# Antibody variants against a Shigella PTS EIIB domain

The target was the PTS EIIB type-1 domain of the PTS system N-acetylmuramic acid-specific EIIBC component from Shigella dysenteriae serotype 1.

Target sequence: MAKEISSELLNTILTRVGGPGNIASCGNCMTRLRLGVHDSSLVDPNIKTLEGVKGVILTSDQVQVVFGPGKAHRATKAMSELLGEAPVQ

Starting antibody Fv, numbered sequentially along its heavy (H:) and light (L:) chains: VH: QVQLVQSGAEVKKPGSSVKVSCKASGGRIFWAKVHWVRQAPGQGLEWMGGIYQFFGKLDYNQRFKGRVTITADESTSTAYMELSSLRSEDTAVYYCARGQIRSRPDPGMVYWGQGTLVTVSS VL: DIVMTQTPLSLSVTPGQPASISCRSSQSLLDSKGYTYLHWYLQKPGQSPQLLIYFVSNRFSGVPDRFSGSGSGTDFTLKISRVEAEDVGVYYCMQHLQLPATFGQGTKLEIK

The predicted pose of the binder on its target:
């Protein structure tokens, strides 16, 4: 049974990507949590030093956090729950 | 469902202090702007200040001249407003209000607490 | 500080009739990105303020479509197309383009 993704880890990732207000989208592929960001200059690449994070890929509008097989989906679900309230309507 | 629950009504003497609490559920206050607004009896709304813990921002309405102290405790998801050197004209209902976490830009004061009546009398 | 001026300060309306409330700011509420930081609140008797309209014309979730906002720059209007008994209370405009955030004086809406 794979370990649960901790809320402490997810909160640290959010801090390092410029907070929940900087997140435009949240999704995943098989191995990566994919966070669309509004302002990539707010992103601290030191996310890769966190336990359970195998790497980080930065593009002009995304931060992709590599968790490895089996964890990316759970990280995405937990991050979506943590991001919570809907955007402005 | 964001809910803000404030501490109960208080009766205070001139010269003393009051500390009003605002406990949030349905989202962490760490990620949101929390504002304090007061309303004297029969009067309008007056912004007192606000805190945005994530960005380390703390803003006060200068009208209160350092009598207001706004803090927050992430572990309990509770914001506080302390008003010192109370005067009779500080008798009012004190509200906390919170912005939206993921709105760009944030509309500001979206979710409101129930209000806390503070009565200052001798 | 940006001064917000509402007119009228009191309004008495027959049920089913329209109502209109004006708000004027002492300076433009438009930011460099094209957002106008003008919002409308309703405070029903004995209740906390509640958000009605944000950024001039956007209805907040759950607000009936009989409420609409318009305006630009320094002049703004809240309209209620058909006033209902539940609309009674005090309406405030608010800006937070600049701190301190400031409110209009309020417009008390009553039913005739």
């Amino acid at each position: 049974m794979a370990k649960e993704i901790s809320s402490e880890l997810l909160n640290t990732i959010l801090t390092r990507v410029g907070g929940p207000g900087n997140i435009a989208s949240c999704g995943n592929c098989m191995t990566r949590l994919r966070l669309g960001v509004h302002d990539s200059s707010l992103v601290d690449p030191n996310i890769k030093t966190l336990e359970g994070v195998k790497g980080v890929i930065l593009t002009s509008d995304q931060v992709q956090v590599v968790f490895g097989p089996g964890k990316a989906h759970r990280a995405t679900k937990a991050m979506s729950e943590l991001l919570g309230e809907a955007p402005v309507q | 469902q964001v809910q803000l629950v404030q501490s109960g009504a208080e009766v205070k003497k001139p010269g003393s202090s009051v500390k009003v609490s605002c406990k949030a559920s349905g989202g962490r206050i760490f990620w949101a702007k929390v504002h304090w607004v007061r309303q004297a009896p029969g009067q309008g709304l007056e912004w007192m200040g606000g805190i945005y813990q994530f960005f380390g921002k703390l803003d006060y309405n200068q009208r209160f001249k350092g009598r207001v102290t706004i803090t927050a405790d992430e572990s309990t998801s509770t914001a506080y407003m302390e008003l010192s050197s109370l005067r009779s004209e500080d008798t009012a209902v004190y509200y906390c209000a919170r912005g939206q976490i993921r709105s760009r830009p944030d509309p500001g004061m979206v979710y409101w607490g129930q209000g806390t009546l503070v009565t200052v009398s001798s | 500080d940006i001064v917000m001026t509402q007119t009228p300060l009191s309004l008495s309306v027959t049920p089913g009739q329209p109502a209109s409330i004006s708000c004027r700011s002492s300076q433009s509420l438009l930011d460099s990105k094209g957002y106008t930081y003008l919002h409308w609140y309703l405070q029903k008797p004995g209740q906390s303020p509640q958000l009605l309209i944000y950024f001039v014309s956007n209805r907040f979730s759950g607000v009936p479509d009989r409420f609409s906002g318009s305006g630009s720059g320094t002049d703004f209007t809240l309209k209620i197309s058909r006033v209902e008994a539940e609309d009674v209370g005090v309406y405030y405009c608010m800006q937070h383009l600049q701190l301190p955030a400031t409110f209009g004086q309020g417009t008390k809406l009553e039913i005739k």

All structures and binding outcomes here were predicted by computer, and none was measured in an experiment.

## H:p.Phe54Glu and H:p.Arg98Tyr

With H:p.Phe54Glu and H:p.Arg98Tyr, computed binding stayed as poor as at the start. Neither antibody could be placed reliably on the target, so there were no contacts to compare, and the starting design was retained.

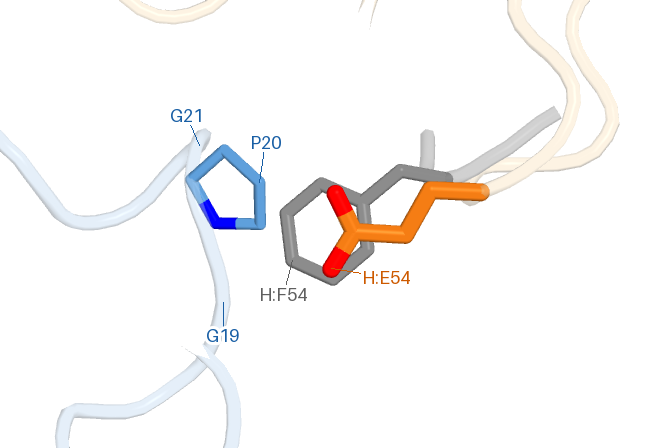
H:p.Phe54Glu is shown near target Gly19, Pro20 and Gly21 (blue), with the old binder laid onto the new pose, the old side chain gray and the new one orange. Only one of the repeated predictions is pictured each time, with dashes for its possible hydrogen bonds; the description keeps to bonds found in a majority of the models.

## H:p.Ser103Trp and H:p.Pro107Val

The calculation rated H:p.Ser103Trp with H:p.Pro107Val just as poorly. These CDR-H3 mutations left the binding position uncertain and were dropped.

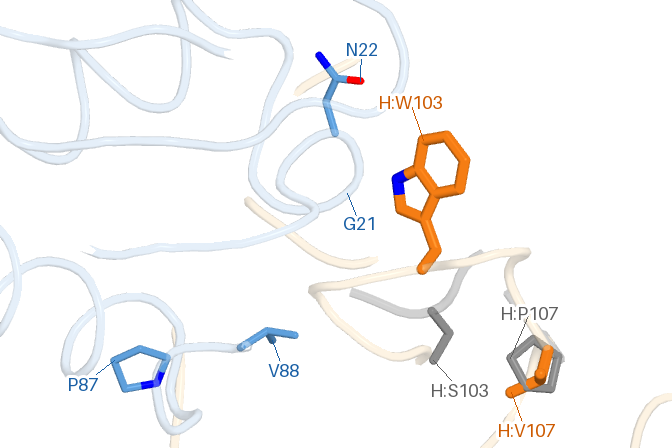
H:p.Ser103Trp and H:p.Pro107Val appear with target Gly21, Asn22, Pro87 and Val88.

## H:p.Trp31Leu and H:p.Arg104Phe

Computed binding went up with H:p.Trp31Leu and H:p.Arg104Phe, making this variant the best design so far. A defined interface emerged: H:Leu31 in CDR-H1 rested against nonpolar target Pro20 and Leu82, while H:Phe104 in CDR-H3 lay across target Gly21, His38, Asp39 and Leu42. A smaller hydrophobe and a flat ring may have fitted these surfaces better, but their contributions could not be separated.

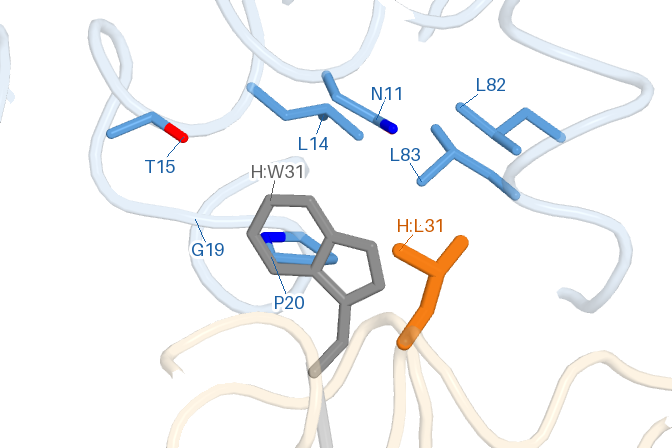
H:p.Trp31Leu appears with target Leu14, Pro20, Leu82 and Leu83.

## H:p.Phe104Tyr

H:p.Phe104Tyr left computed binding about level and was not kept. The ring still met target His38, Asp39 and Leu42, but no longer Gly21. H:Arg102 gained hydrogen bonds while H:Ile101 lost its backbone bond to target Gly21, changes that may have cancelled out.

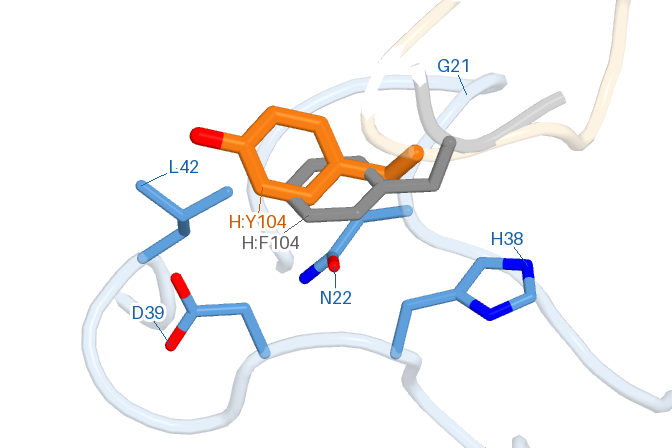
H:p.Phe104Tyr is drawn beside target Gly21, His38, Asp39 and Leu42.

## H:p.Arg98Lys

The calculation was largely indifferent to H:p.Arg98Lys, so arginine stayed. Both side chains formed a salt bridge from CDR-H3 to target Glu85, suggesting that either positive group could serve.

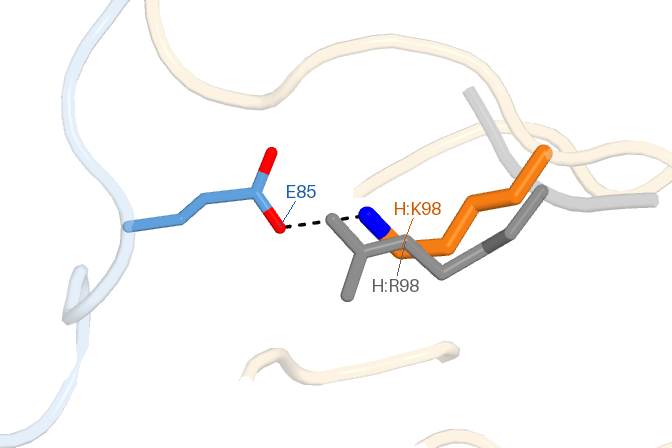
H:p.Arg98Lys is shown with target Glu85.

## H:p.Phe30Tyr

H:p.Phe30Tyr sent computed binding sharply up and was carried forward. In CDR-H1, phenylalanine had only grazed target Asn11, whereas tyrosine lay against it and formed a hydrogen bond. The added hydroxyl probably supplied a polar partner for the asparagine amide. Nearby, H:Arg28 gained a backbone hydrogen bond with target Leu82, and H:Leu31 reached target Leu14.

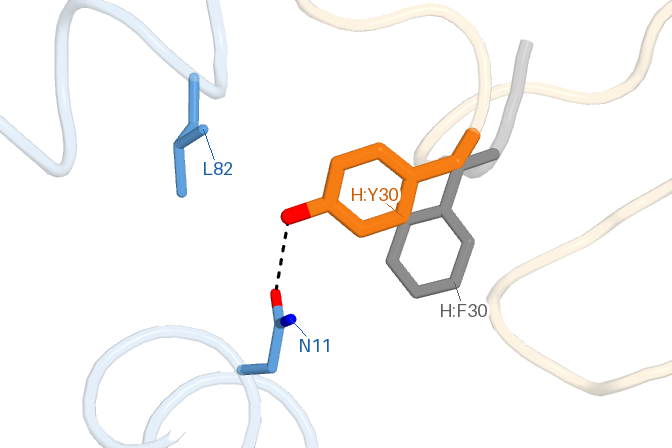
H:p.Phe30Tyr appears with target Asn11 and Leu82.

## H:p.Gln100Trp and H:p.Ile101Tyr

Together, H:p.Gln100Trp and H:p.Ile101Tyr were strongly disfavored by the calculation and were discarded. H:Trp100 bonded to the backbone of target Ala86 and Pro87, replacing glutamine's bond to Val88. H:Tyr101 touched target Pro20, Leu83 and Glu85 but lost the backbone bond with Gly21, and H:Arg28 let go of target Leu82. Despite their new contacts, the bulky rings may have pushed the loops out of position.

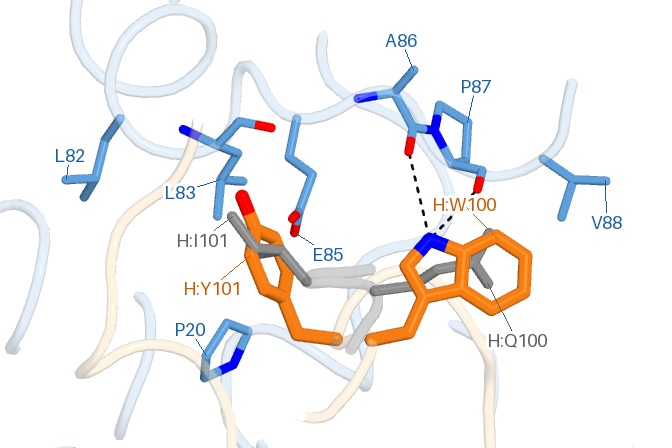
H:p.Gln100Trp and H:p.Ile101Tyr are drawn with target Pro20, Leu83 and Glu85 through Val88.

## H:p.Phe54Leu

The H:p.Phe54Leu variant was expected to be a stronger binder and became the best design so far. Leucine in CDR-H2 preserved the contacts with target Asn11, Thr15 and Pro20, giving up Leu14. Its neighbor H:Phe55 gained target Thr15, Gly18 and Gly19, although some CDR-H1 contacts disappeared. The smaller residue perhaps let that neighboring ring settle onto the glycines, whose lack of side chains permits a close approach.

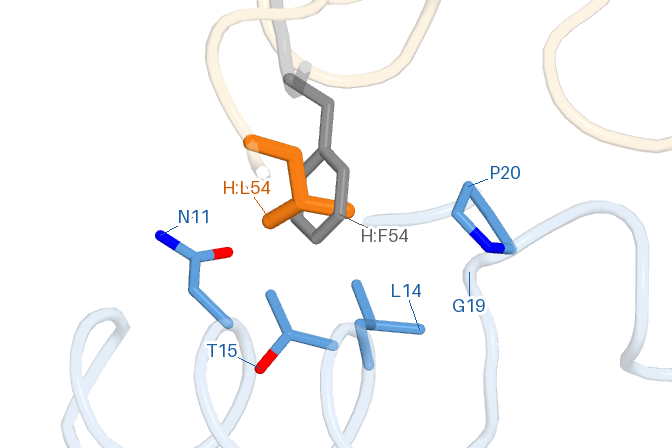
H:p.Phe54Leu appears among target Asn11, Leu14, Thr15, Gly19 and Pro20.

## L:p.Ala101Pro

Computed binding hardly moved with L:p.Ala101Pro, and alanine was retained. Neither residue made lasting contact with the target from this CDR-L3 position, and the heavy-chain contacts shifted without evident net benefit.

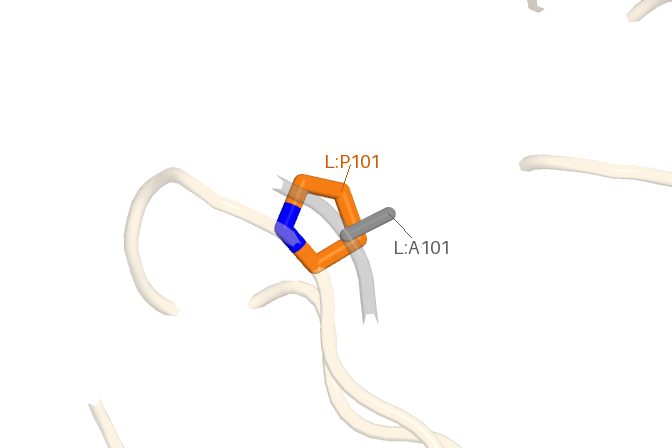
L:p.Ala101Pro is shown with no target residue close enough to draw.

## H:p.Ile101Phe and H:p.Arg102Glu

Combining H:p.Ile101Phe with H:p.Arg102Glu drove computed binding far down, so neither was kept. H:Phe101 lacked isoleucine's backbone hydrogen bonds to target Gly21 and Glu85. H:Arg102 had bonded to the backbone of target Ile23 and Val88 and lain along Leu83 and Pro87. Glutamate lost all this and put a negative charge near target Glu85. Repulsion plausibly contributed, though neither mutation was tested alone.

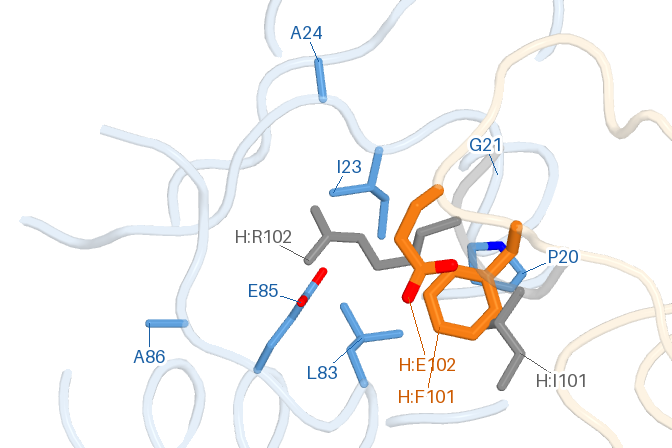
H:p.Ile101Phe and H:p.Arg102Glu appear with target Pro20, Gly21, Ile23, Leu83 and Glu85.

## H:p.Phe55Tyr and H:p.Phe104Tyr

H:p.Phe55Tyr with H:p.Phe104Tyr was expected to give a weaker binder and was set aside. H:Tyr55 hydrogen-bonded to the backbone of target Gly19 but lost Gly18, while H:Tyr104 bonded to target Asp39 but lost Gly21 and Asn22. The salt bridge from H:Arg98 also vanished. The new bonds apparently did not repay these losses.

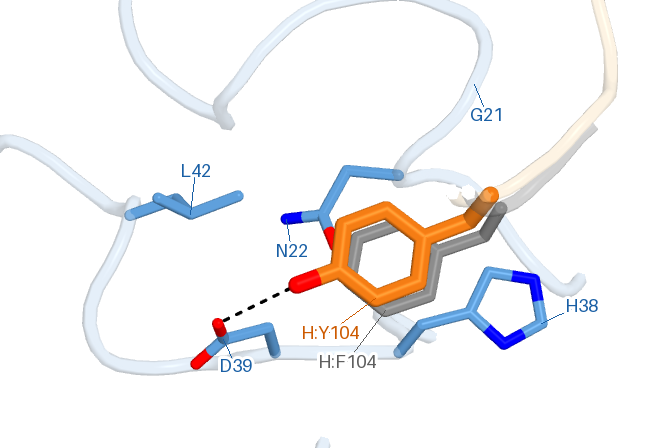
H:p.Phe104Tyr is shown with target Gly21, Asn22, His38, Asp39 and Leu42.

## H:p.Leu31Val and H:p.Arg102Leu

The calculation heavily disfavored H:p.Leu31Val with H:p.Arg102Leu, and both were dropped. H:Val31 still touched target Leu82 and added Leu14. H:Leu102 preserved arginine's contacts with target Leu83 and Pro87 but none of its hydrogen bonds, and H:Tyr30 lost its bond to target Asn11. Nonpolar contact alone may be insufficient at H:102, although the valine could share the blame.

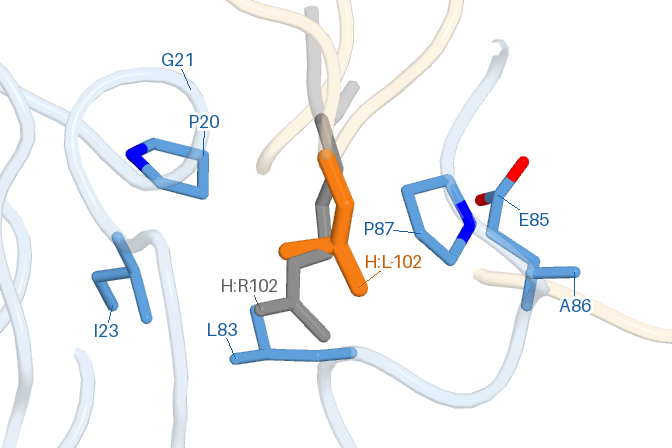
H:p.Arg102Leu is drawn with target Ile23, Leu83, Glu85 and Pro87.

## H:p.Phe104Tyr and H:p.Pro107Lys

Pairing H:p.Phe104Tyr with H:p.Pro107Lys was favored by the calculation, and both were carried forward. H:Tyr104 covered less of the target than phenylalanine had, retaining His38 and Asp39, but it hydrogen-bonded to Asp39. H:Lys107 brushed target Val88 and Gln89, where proline had made no lasting contact. Tyrosine alone had been neutral in an earlier background, so replacing the rigid proline may have helped the loop, but the contacts did not settle the cause.

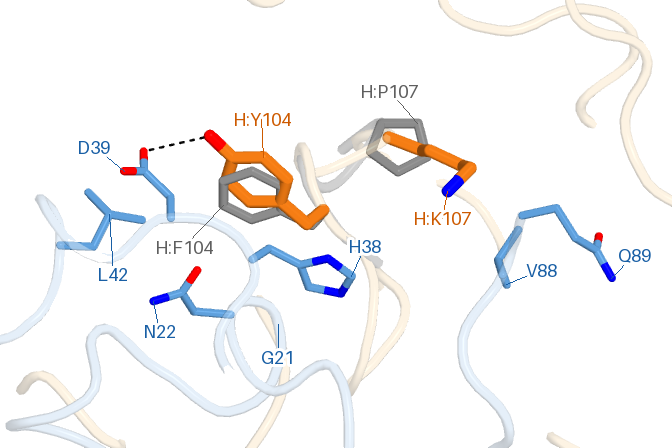
H:p.Phe104Tyr and H:p.Pro107Lys appear with target His38, Asp39, Val88 and Gln89.

## H:p.Ile101Met and H:p.Lys107Phe

Computed binding went down with H:p.Ile101Met and H:p.Lys107Phe, leaving the best design so far unchanged. Methionine held on to target Pro20, Gly21 and Leu83 but lost Glu85, and H:Phe107 lacked lysine's light touch on target Val88 and Gln89. Either loss could have mattered.

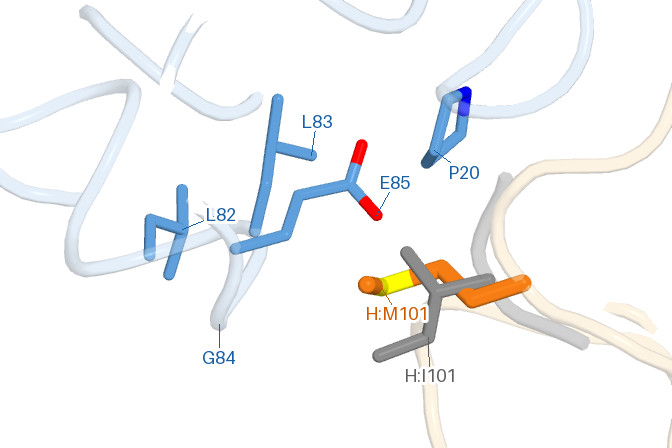
H:p.Ile101Met is shown with target Pro20 and Leu82 through Glu85.

## H:p.Ile101Trp

On its own, H:p.Ile101Trp was disfavored by the calculation, and isoleucine stayed. Tryptophan kept the backbone bond with target Gly21 and still touched Glu85, but lost the hydrogen bond to Glu85 and the contacts with Pro20 and Leu83. The indole was probably too large for the space that isoleucine filled.

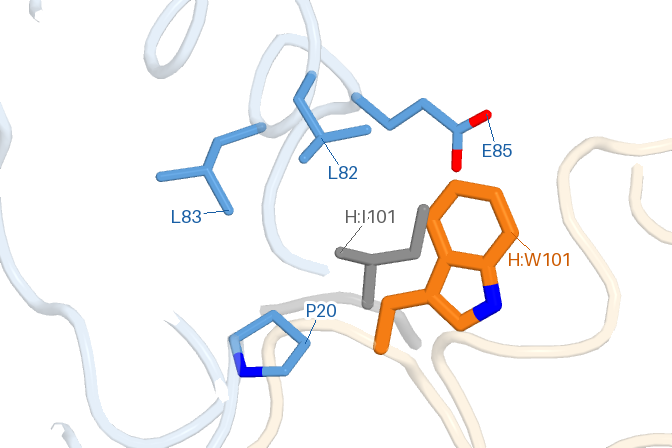
H:p.Ile101Trp appears with target Pro20, Leu82, Leu83 and Glu85.

## H:p.Phe55Tyr

H:p.Phe55Tyr alone brought computed binding down and was rejected. Again the ring traded contact with target Gly18 for a hydrogen bond to the Gly19 backbone. A hydroxyl must shed water to enter an interface, and this bond may not have covered that cost. The same mutation could explain the decline when it was paired with H:p.Phe104Tyr.

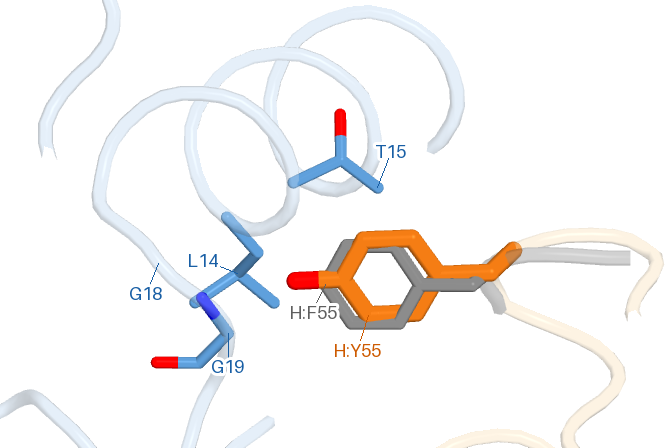
H:p.Phe55Tyr is drawn beside target Leu14, Thr15, Gly18 and Gly19.

## The final design and what the predictions favor

The overall best design carried H:p.Phe30Tyr, H:p.Trp31Leu, H:p.Phe54Leu, H:p.Arg104Tyr and H:p.Pro107Lys. It had a confidently modelled interface and was expected to be a far stronger binder than the start.

Final sequence: VH: QVQLVQSGAEVKKPGSSVKVSCKASGGRIYLAKVHWVRQAPGQGLEWMGGIYQLFGKLDYNQRFKGRVTITADESTSTAYMELSSLRSEDTAVYYCARGQIRSYPDKGMVYWGQGTLVTVSS VL: DIVMTQTPLSLSVTPGQPASISCRSSQSLLDSKGYTYLHWYLQKPGQSPQLLIYFVSNRFSGVPDRFSGSGSGTDFTLKISRVEAEDVGVYYCMQHLQLPATFGQGTKLEIK

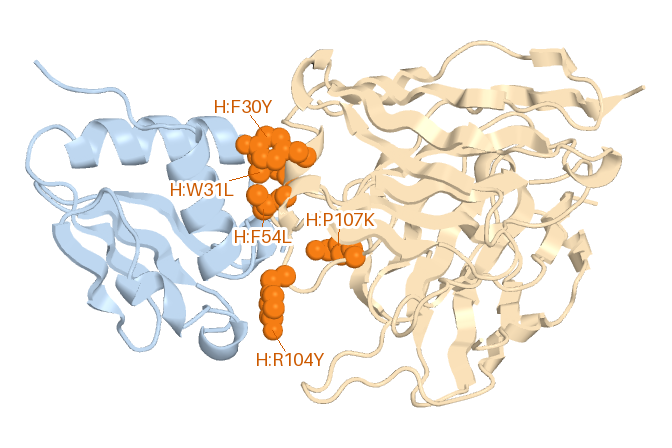
The whole final complex shows the target in pale blue and the binder in pale orange, with side chains that differ from the start as orange spheres.

Along target Asn11 to Pro20, the predictions favored a hydrogen-bonding tyrosine at H:30, a compact leucine at H:54 and phenylalanine at H:55 against the glycines. H:Leu31 and H:Arg28 covered target Leu82.

In CDR-H3, they favored branched, nonpolar isoleucine at H:101 against target Pro20 and Leu83. Arginine or lysine at H:98 paired with target Glu85. Evidence from paired mutations supported arginine at H:102, which finally bonded to the backbone of target Ile23 and Ala24, an aromatic ring at H:104 beside target His38 and Asp39, and tentatively lysine at H:107. The light chain added contacts that were never varied: L:Lys33 with target Asp39 and Ser41, and L:Tyr54 with the backbone of target Gln89.

The predictions argued against aromatic bulk at H:101, a hydroxyl on the H:55 ring and, less directly, acidic or purely nonpolar residues at H:102. Added hydrogen bonds appeared most useful where the surrounding fit survived.